Substitutions in a minibinder designed against a UPF0251 family protein

The target is a predicted DNA-binding protein of the UPF0251 family from Fusobacteriaceae, or possibly one domain of it.

Target sequence: MAGKKKFRNCRLVNNEVIFKPLDIPFKDLEIINIDIDEFEAIRLSDYEGKNQIETGESMKVSRGTVQRLLASGRKKIMEAFLHEKALCIKNNKEYFDELQLNTINRLSQLKEMENTFKIAFPTSDDIHIEEHFGRSEKFIIYTLSKGEVINKESILTPDHGPGVFPKLLFDNNVNIIVCDSMGPRAINFFREYNIEVLLGATGEVDLYWRGFYDNRNTSK

Starting binder sequence: SSFLKIALRLFRAYLRSPDPERRKNIAALIREAKAEYEEAKESGEDDFSPKEKKDLDSLFSMF

All structures and binding outcomes described here come from computation, and none has been measured.

1. Changing binder Ser2 to Ile and Leu15 to Phe, both in helix 1, is predicted to be tolerated, with no clear gain. Ile2 rests against target Ile31, as the serine does. Phe15 extends the leucine's contact with target Leu207 to Ile104 and Tyr208, but binder Phe11 and Met62 lose Leu207, so hydrophobic packing seems to be redistributed more than increased. The starting design remains the parent.

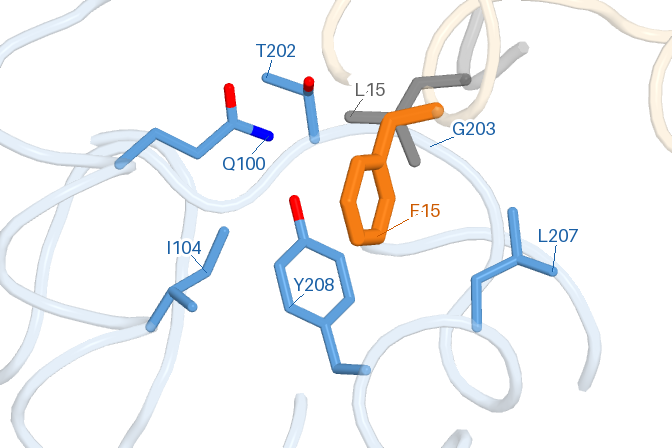
Binder Leu15 to Phe near target Ile104, Leu207 and Tyr208, with the old side chain in gray, the new one in orange and target residues in blue. Only one of the repeated predictions is pictured each time, with dashes for its possible hydrogen bonds; the description keeps to bonds found in a majority of the models.

2. The variant with Leu10 to Glu in helix 1 and Ser58 to Leu in helix 3 comes out behind in the prediction. In the parent, Leu10 touches target Ile18, while Ser58 lies against target Ile104 and Asn105 and hydrogen-bonds to the latter. The variant has no reliable bound model. A charge beside a hydrophobic residue or crowding at position 58 could be responsible, and neither substitution is kept.

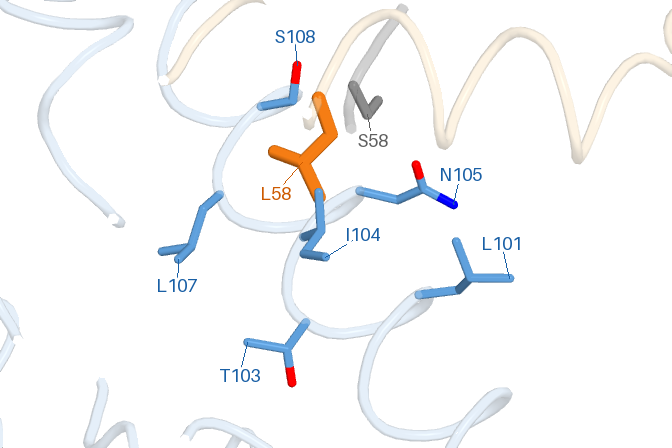
Binder Ser58 to Leu near target Ile104 and Asn105, with the variant overlaid on the parent's pose.

3. Ser58 to Ala, made alone, is predicted to be advantageous. Alanine gives up the hydrogen bond to target Asn105 but stays against Ile104 and Asn105. Elsewhere, binder Leu4 reaches target Leu101, and Leu15 and Arg16 gain hydrogen bonds to target Glu204 and Thr202, although several contacts with Leu207 disappear. A small, nonpolar, helix-favoring residue probably fits this spot better than a hydroxyl does. This variant becomes the parent.

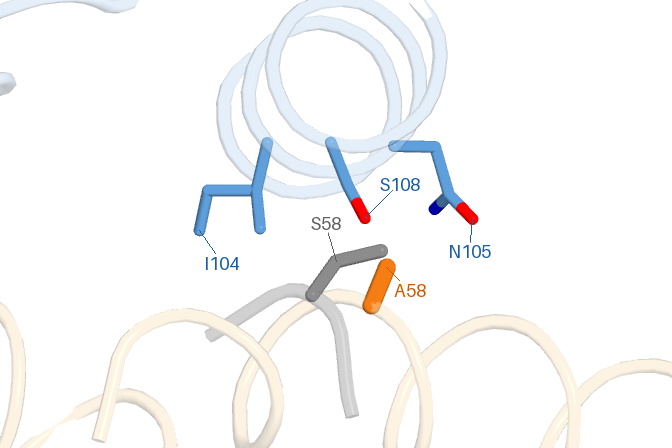
Binder Ser58 to Ala beside target Ile104, Asn105 and Ser108.

4. With Lys5 to Glu in helix 1 and Leu59 to Ile in helix 3, predicted affinity is essentially unchanged. Position 5 trades a salt bridge with target Glu94 for contact with Ile31 and a hydrogen bond to Asn33. Ile59 packs against target Leu101 and Ile104, whereas the leucine only grazes Ile104. Binder Arg12 loses its hold on target Gln100, and the gains and losses may simply cancel. The parent is retained.

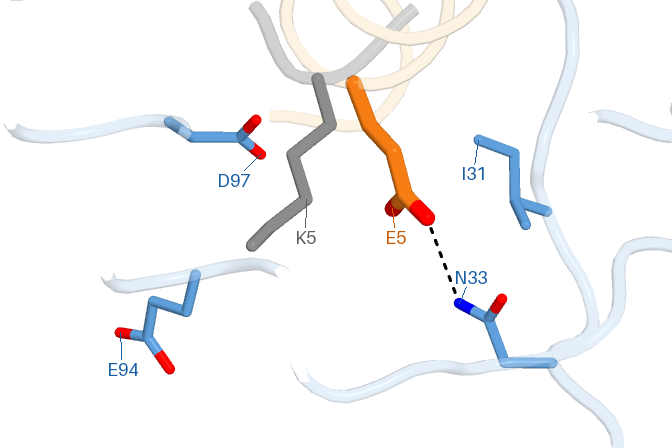
Binder Lys5 to Glu among target Ile31, Asn33, Glu94 and Asp97.

5. Leu15 to Val, combined with Asn25 to Glu in helix 2, is computed to be strongly unfavorable. Leu15 packs against target Leu207 and Tyr208 and makes a backbone hydrogen bond with Glu204, whereas Val15 here touches only Thr202. Position 25 has no persistent target contact in either form. The end of helix 1 appears less well seated, but the pair does not reveal which substitution causes this. Both are dropped.

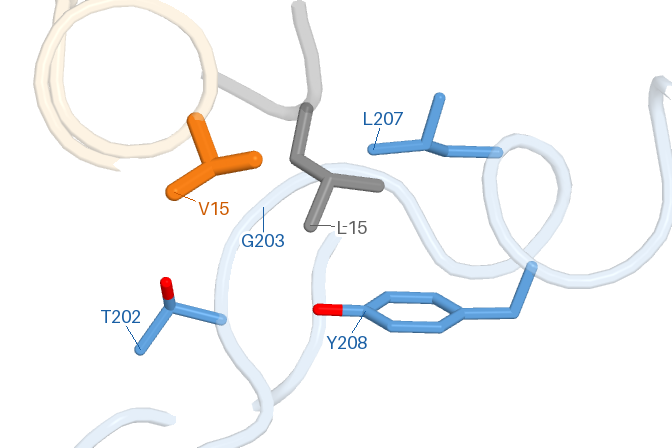
Binder Leu15 to Val near target Thr202, Leu207 and Tyr208.

6. Phe63 to Ala, at the binder's C-terminus, is predicted to be damaging. The phenylalanine has no stable target contact in this parent, and the alanine only brushes target Phe212 and Tyr213. Nevertheless, the binder shifts position, and its Arg12 and Arg23 lose packing against target Gln100 and Leu207. Direct contacts at position 63 do not explain the result, though the ring may support the binder's own fold. Phe63 stays.

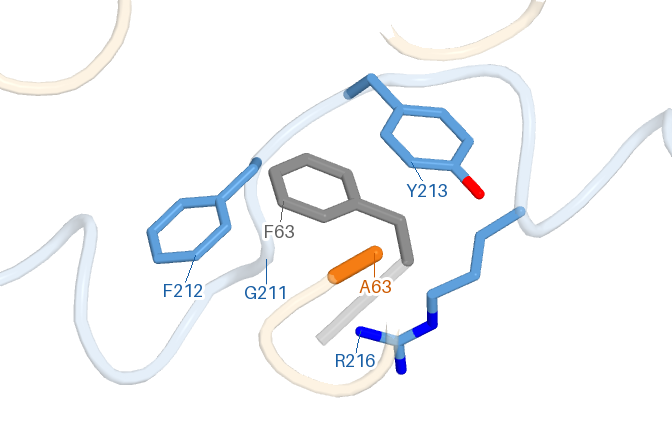
Binder Phe63 to Ala near target Phe212 and Tyr213.

7. Predicted affinity is much lower with Phe3 to Met and Arg9 to Gly, both in helix 1. In the parent, Phe3 lies against target Phe26 and Lys27. Arg9 forms a salt bridge with target Glu16, packs against Ile18 and Cys88, and hydrogen-bonds to Asn33 and the Ile89 backbone. The variant cannot be placed with confidence. Glycine can replace none of arginine's side-chain interactions and tends to destabilize helices, making it the likelier cause, though it is not tested alone. The variant is discarded.

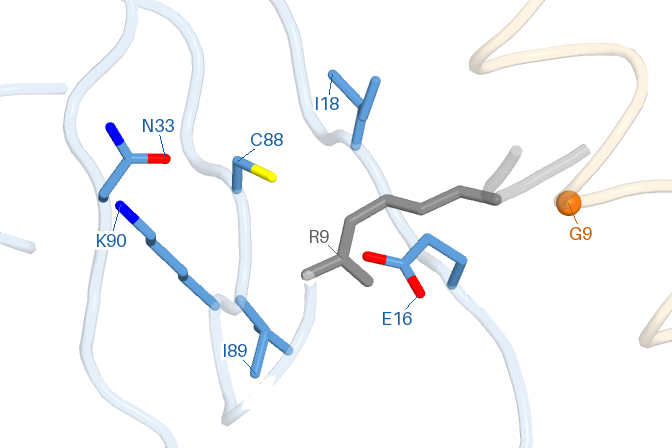
Binder Arg9 to Gly with target Glu16, Ile18, Asn33, Cys88 and Ile89.

8. Phe3 to Tyr together with Glu36 to Leu, in helix 2, comes out far behind in the prediction. Both parent residues meet target Phe26, and Glu36 also packs against Pro25 and hydrogen-bonds to the backbone of Phe26 and Lys27. No dependable pose emerges for the variant. Leucine's side chain cannot accept those hydrogen bonds, and tyrosine adds a hydroxyl at the same patch, so either might contribute. Neither is carried forward.

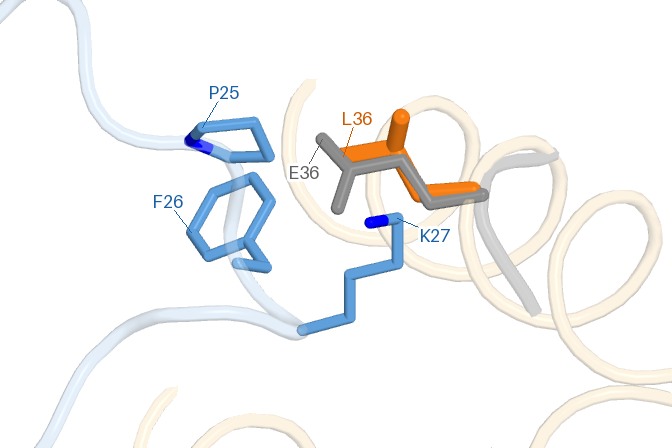
Binder Glu36 to Leu near target Pro25, Phe26 and Lys27, with the variant overlaid on the parent's pose.

9. Leu15 to Val, now paired with Lys54 to Arg in helix 3, is computed to be favorable. Val15 loses target Leu207 but retains Tyr208 and the backbone hydrogen bond with Glu204, and binder Phe11 gains contact with Tyr208. Arg54 touches target Asn105 more lightly than the lysine does, so the contacts offer no clear reason for the gain. Valine is evidently acceptable here, which suggests that the loss in variant 5 depends on Glu25 or on that combination. Both substitutions enter the parent.

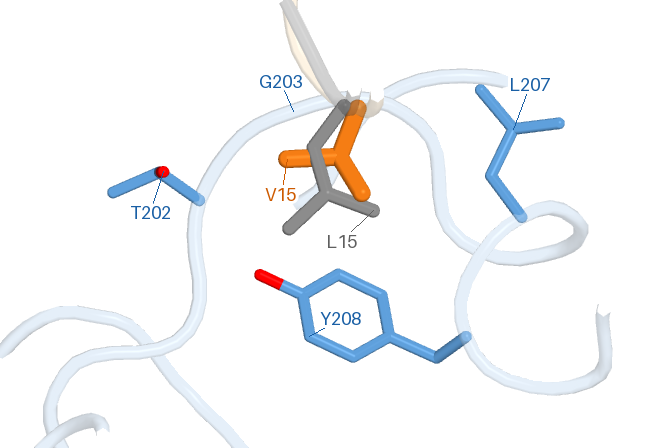
Binder Leu15 to Val alongside target Thr202, Gly203, Leu207 and Tyr208.

10. The pair Phe3 to Met and Met62 to Phe is predicted to be tolerated, leaving the design about level with the parent. Met3 preserves the packing against target Phe26 and Lys27, further implicating Gly9 in variant 7. In helix 3, Met62 touches only target Ile104, while Phe62 also reaches Leu107, Ser108, Lys111 and Phe212. The broader contact brings no net benefit in this pairing, and the parent stands.

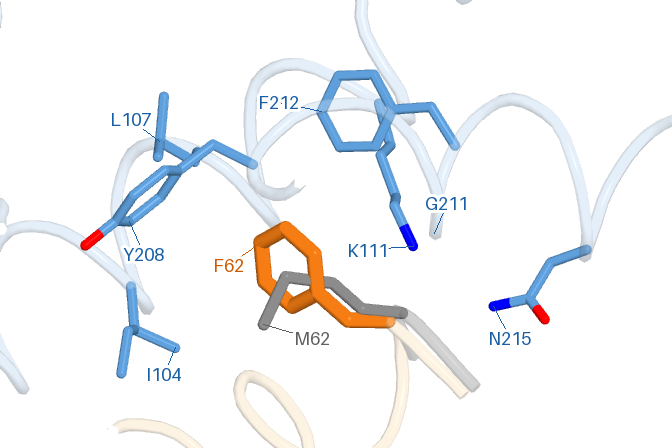
Binder Met62 to Phe near target Ile104, Leu107, Lys111 and Phe212.

11. Glu36 to Leu on its own is predicted to be severely damaging. The hydrogen bonds to the backbone of target Phe26 and Lys27 vanish, and Leu36 finds no lasting contact. The binder moves, with its Ser2 leaving target Ile31 and its Phe3 leaving Phe26 and Lys27. The glutamate probably anchors this end of the interface by accepting hydrogen bonds from backbone amides, and its loss could suffice to explain variant 8. Glu36 is retained.

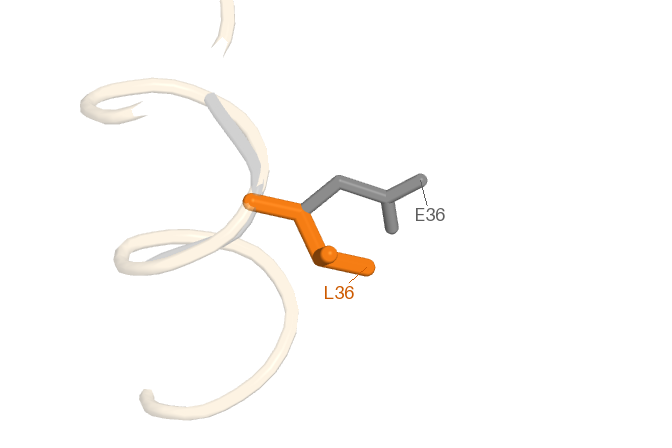
Binder Glu36 to Leu, with the parent overlaid on the variant's pose and no target residue near enough to be drawn.

12. Arg12 to Lys in helix 1, with Ser17 to Ala in the following loop, is computed to be highly unfavorable. Arg12 forms salt bridges with target Glu16 and Asp97 and hydrogen-bonds to Gln100, while Ser17 makes only marginal contact with target Glu204. The variant yields no trustworthy complex. Lysine keeps the charge but lacks the broad guanidinium group that can engage several partners, a plausible cause, although an effect of Ala17 on the loop is not excluded. The parent is unchanged.

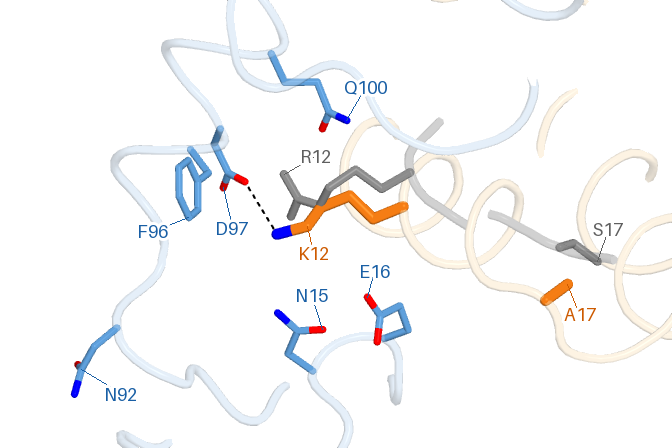
Binder Arg12 to Lys and Ser17 to Ala, with target Glu16, Asp97 and Gln100.

13. The variant carrying Lys24 to Glu in helix 2 and Leu59 to Ile comes out ahead in the prediction. Lys24 has no consistent partner, whereas Glu24 forms a salt bridge with target Arg210. Ile59 turns a glancing contact with target Ile104 into packing, and binder Leu29 gains target Phe26. Because Ile59 also appears in the neutral variant 4, the new charge pair is an attractive explanation, but neither substitution is isolated. This variant becomes the parent.

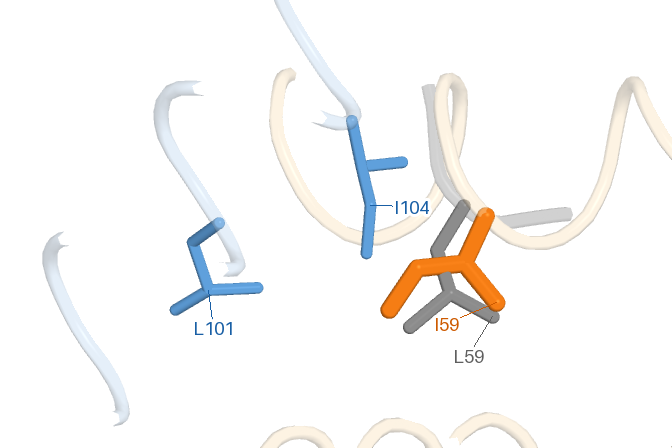
Binder Leu59 to Ile beside target Leu101 and Ile104.

14. Predicted affinity is far lower with Phe11 to Met. From helix 1, the parent's ring packs against target Ile104 and Tyr208, spanning two target helices. With methionine, the binder's position becomes uncertain. A flexible hydrophobic chain apparently cannot stand in for the broad, rigid ring at this site, and Phe11 is kept.

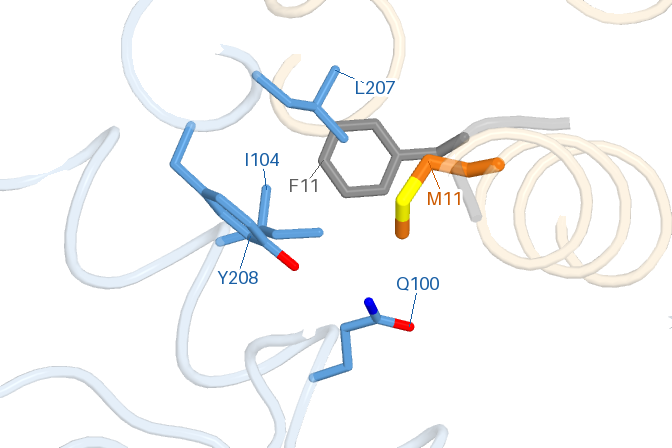
Binder Phe11 to Met among target Gln100, Ile104, Leu207 and Tyr208.

15. Leu8 to Val, in helix 1, is computed to be strongly unfavorable. Both residues touch target Asp97 and Leu101, so the local contacts do not account for the outcome. Farther away, binder Glu24 loses its salt bridge with target Arg210, and binder Leu29 loses target Phe26. The shorter, β-branched valine may fill the space less well or weaken the helix. Leu8 is retained.

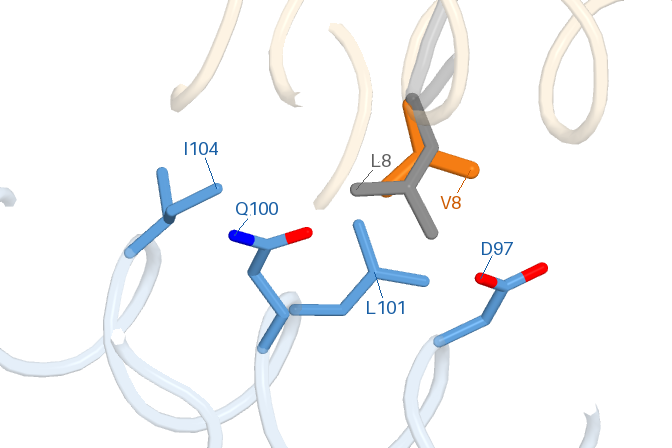
Binder Leu8 to Val near target Asp97, Gln100, Leu101 and Ile104.

The best design overall is variant 13, which carries Leu15 to Val, Lys24 to Glu, Lys54 to Arg, Ser58 to Ala and Leu59 to Ile. It comes out far ahead of the starting design in the prediction, and its interface is modelled with confidence.

Final binder sequence: SSFLKIALRLFRAYVRSPDPERRENIAALIREAKAEYEEAKESGEDDFSPKEKRDLDAIFSMF

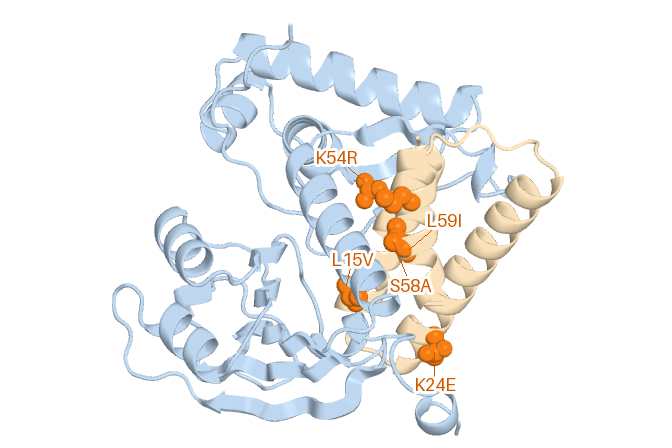
The final complex, with the target in pale blue, the binder in pale orange and the side chains that differ from the start as orange spheres.

Against this target, the predictions favor a binder that covers the hydrophobic surface of target Leu101, Ile104, Leu207 and Tyr208. Binder position 11 calls for an aromatic ring and position 8 for leucine, while position 58 does best with a small alanine. Binder positions 3, 15, 59 and 62 accept more than one hydrophobic side chain, although the larger residues tried at 15 and 62 bring no net gain.

Around that surface, the predictions favor polar groups matched to specific partners. Binder Arg9 and Arg12 engage target Glu16, with Arg9 also reaching Asn33 and the Ile89 backbone, and Arg12 reaching Asp97 and Gln100. Binder Glu36 holds the backbone of target Phe26 and Lys27, and binder Glu24 complements target Arg210. The clearest changes to avoid are a hydrophobic replacement for Glu36, methionine at 11, valine at 8 and removal of the Phe63 ring. Replacing either arginine, or introducing Glu10, Glu25 or Leu58, is also best avoided, though that evidence comes only from paired substitutions.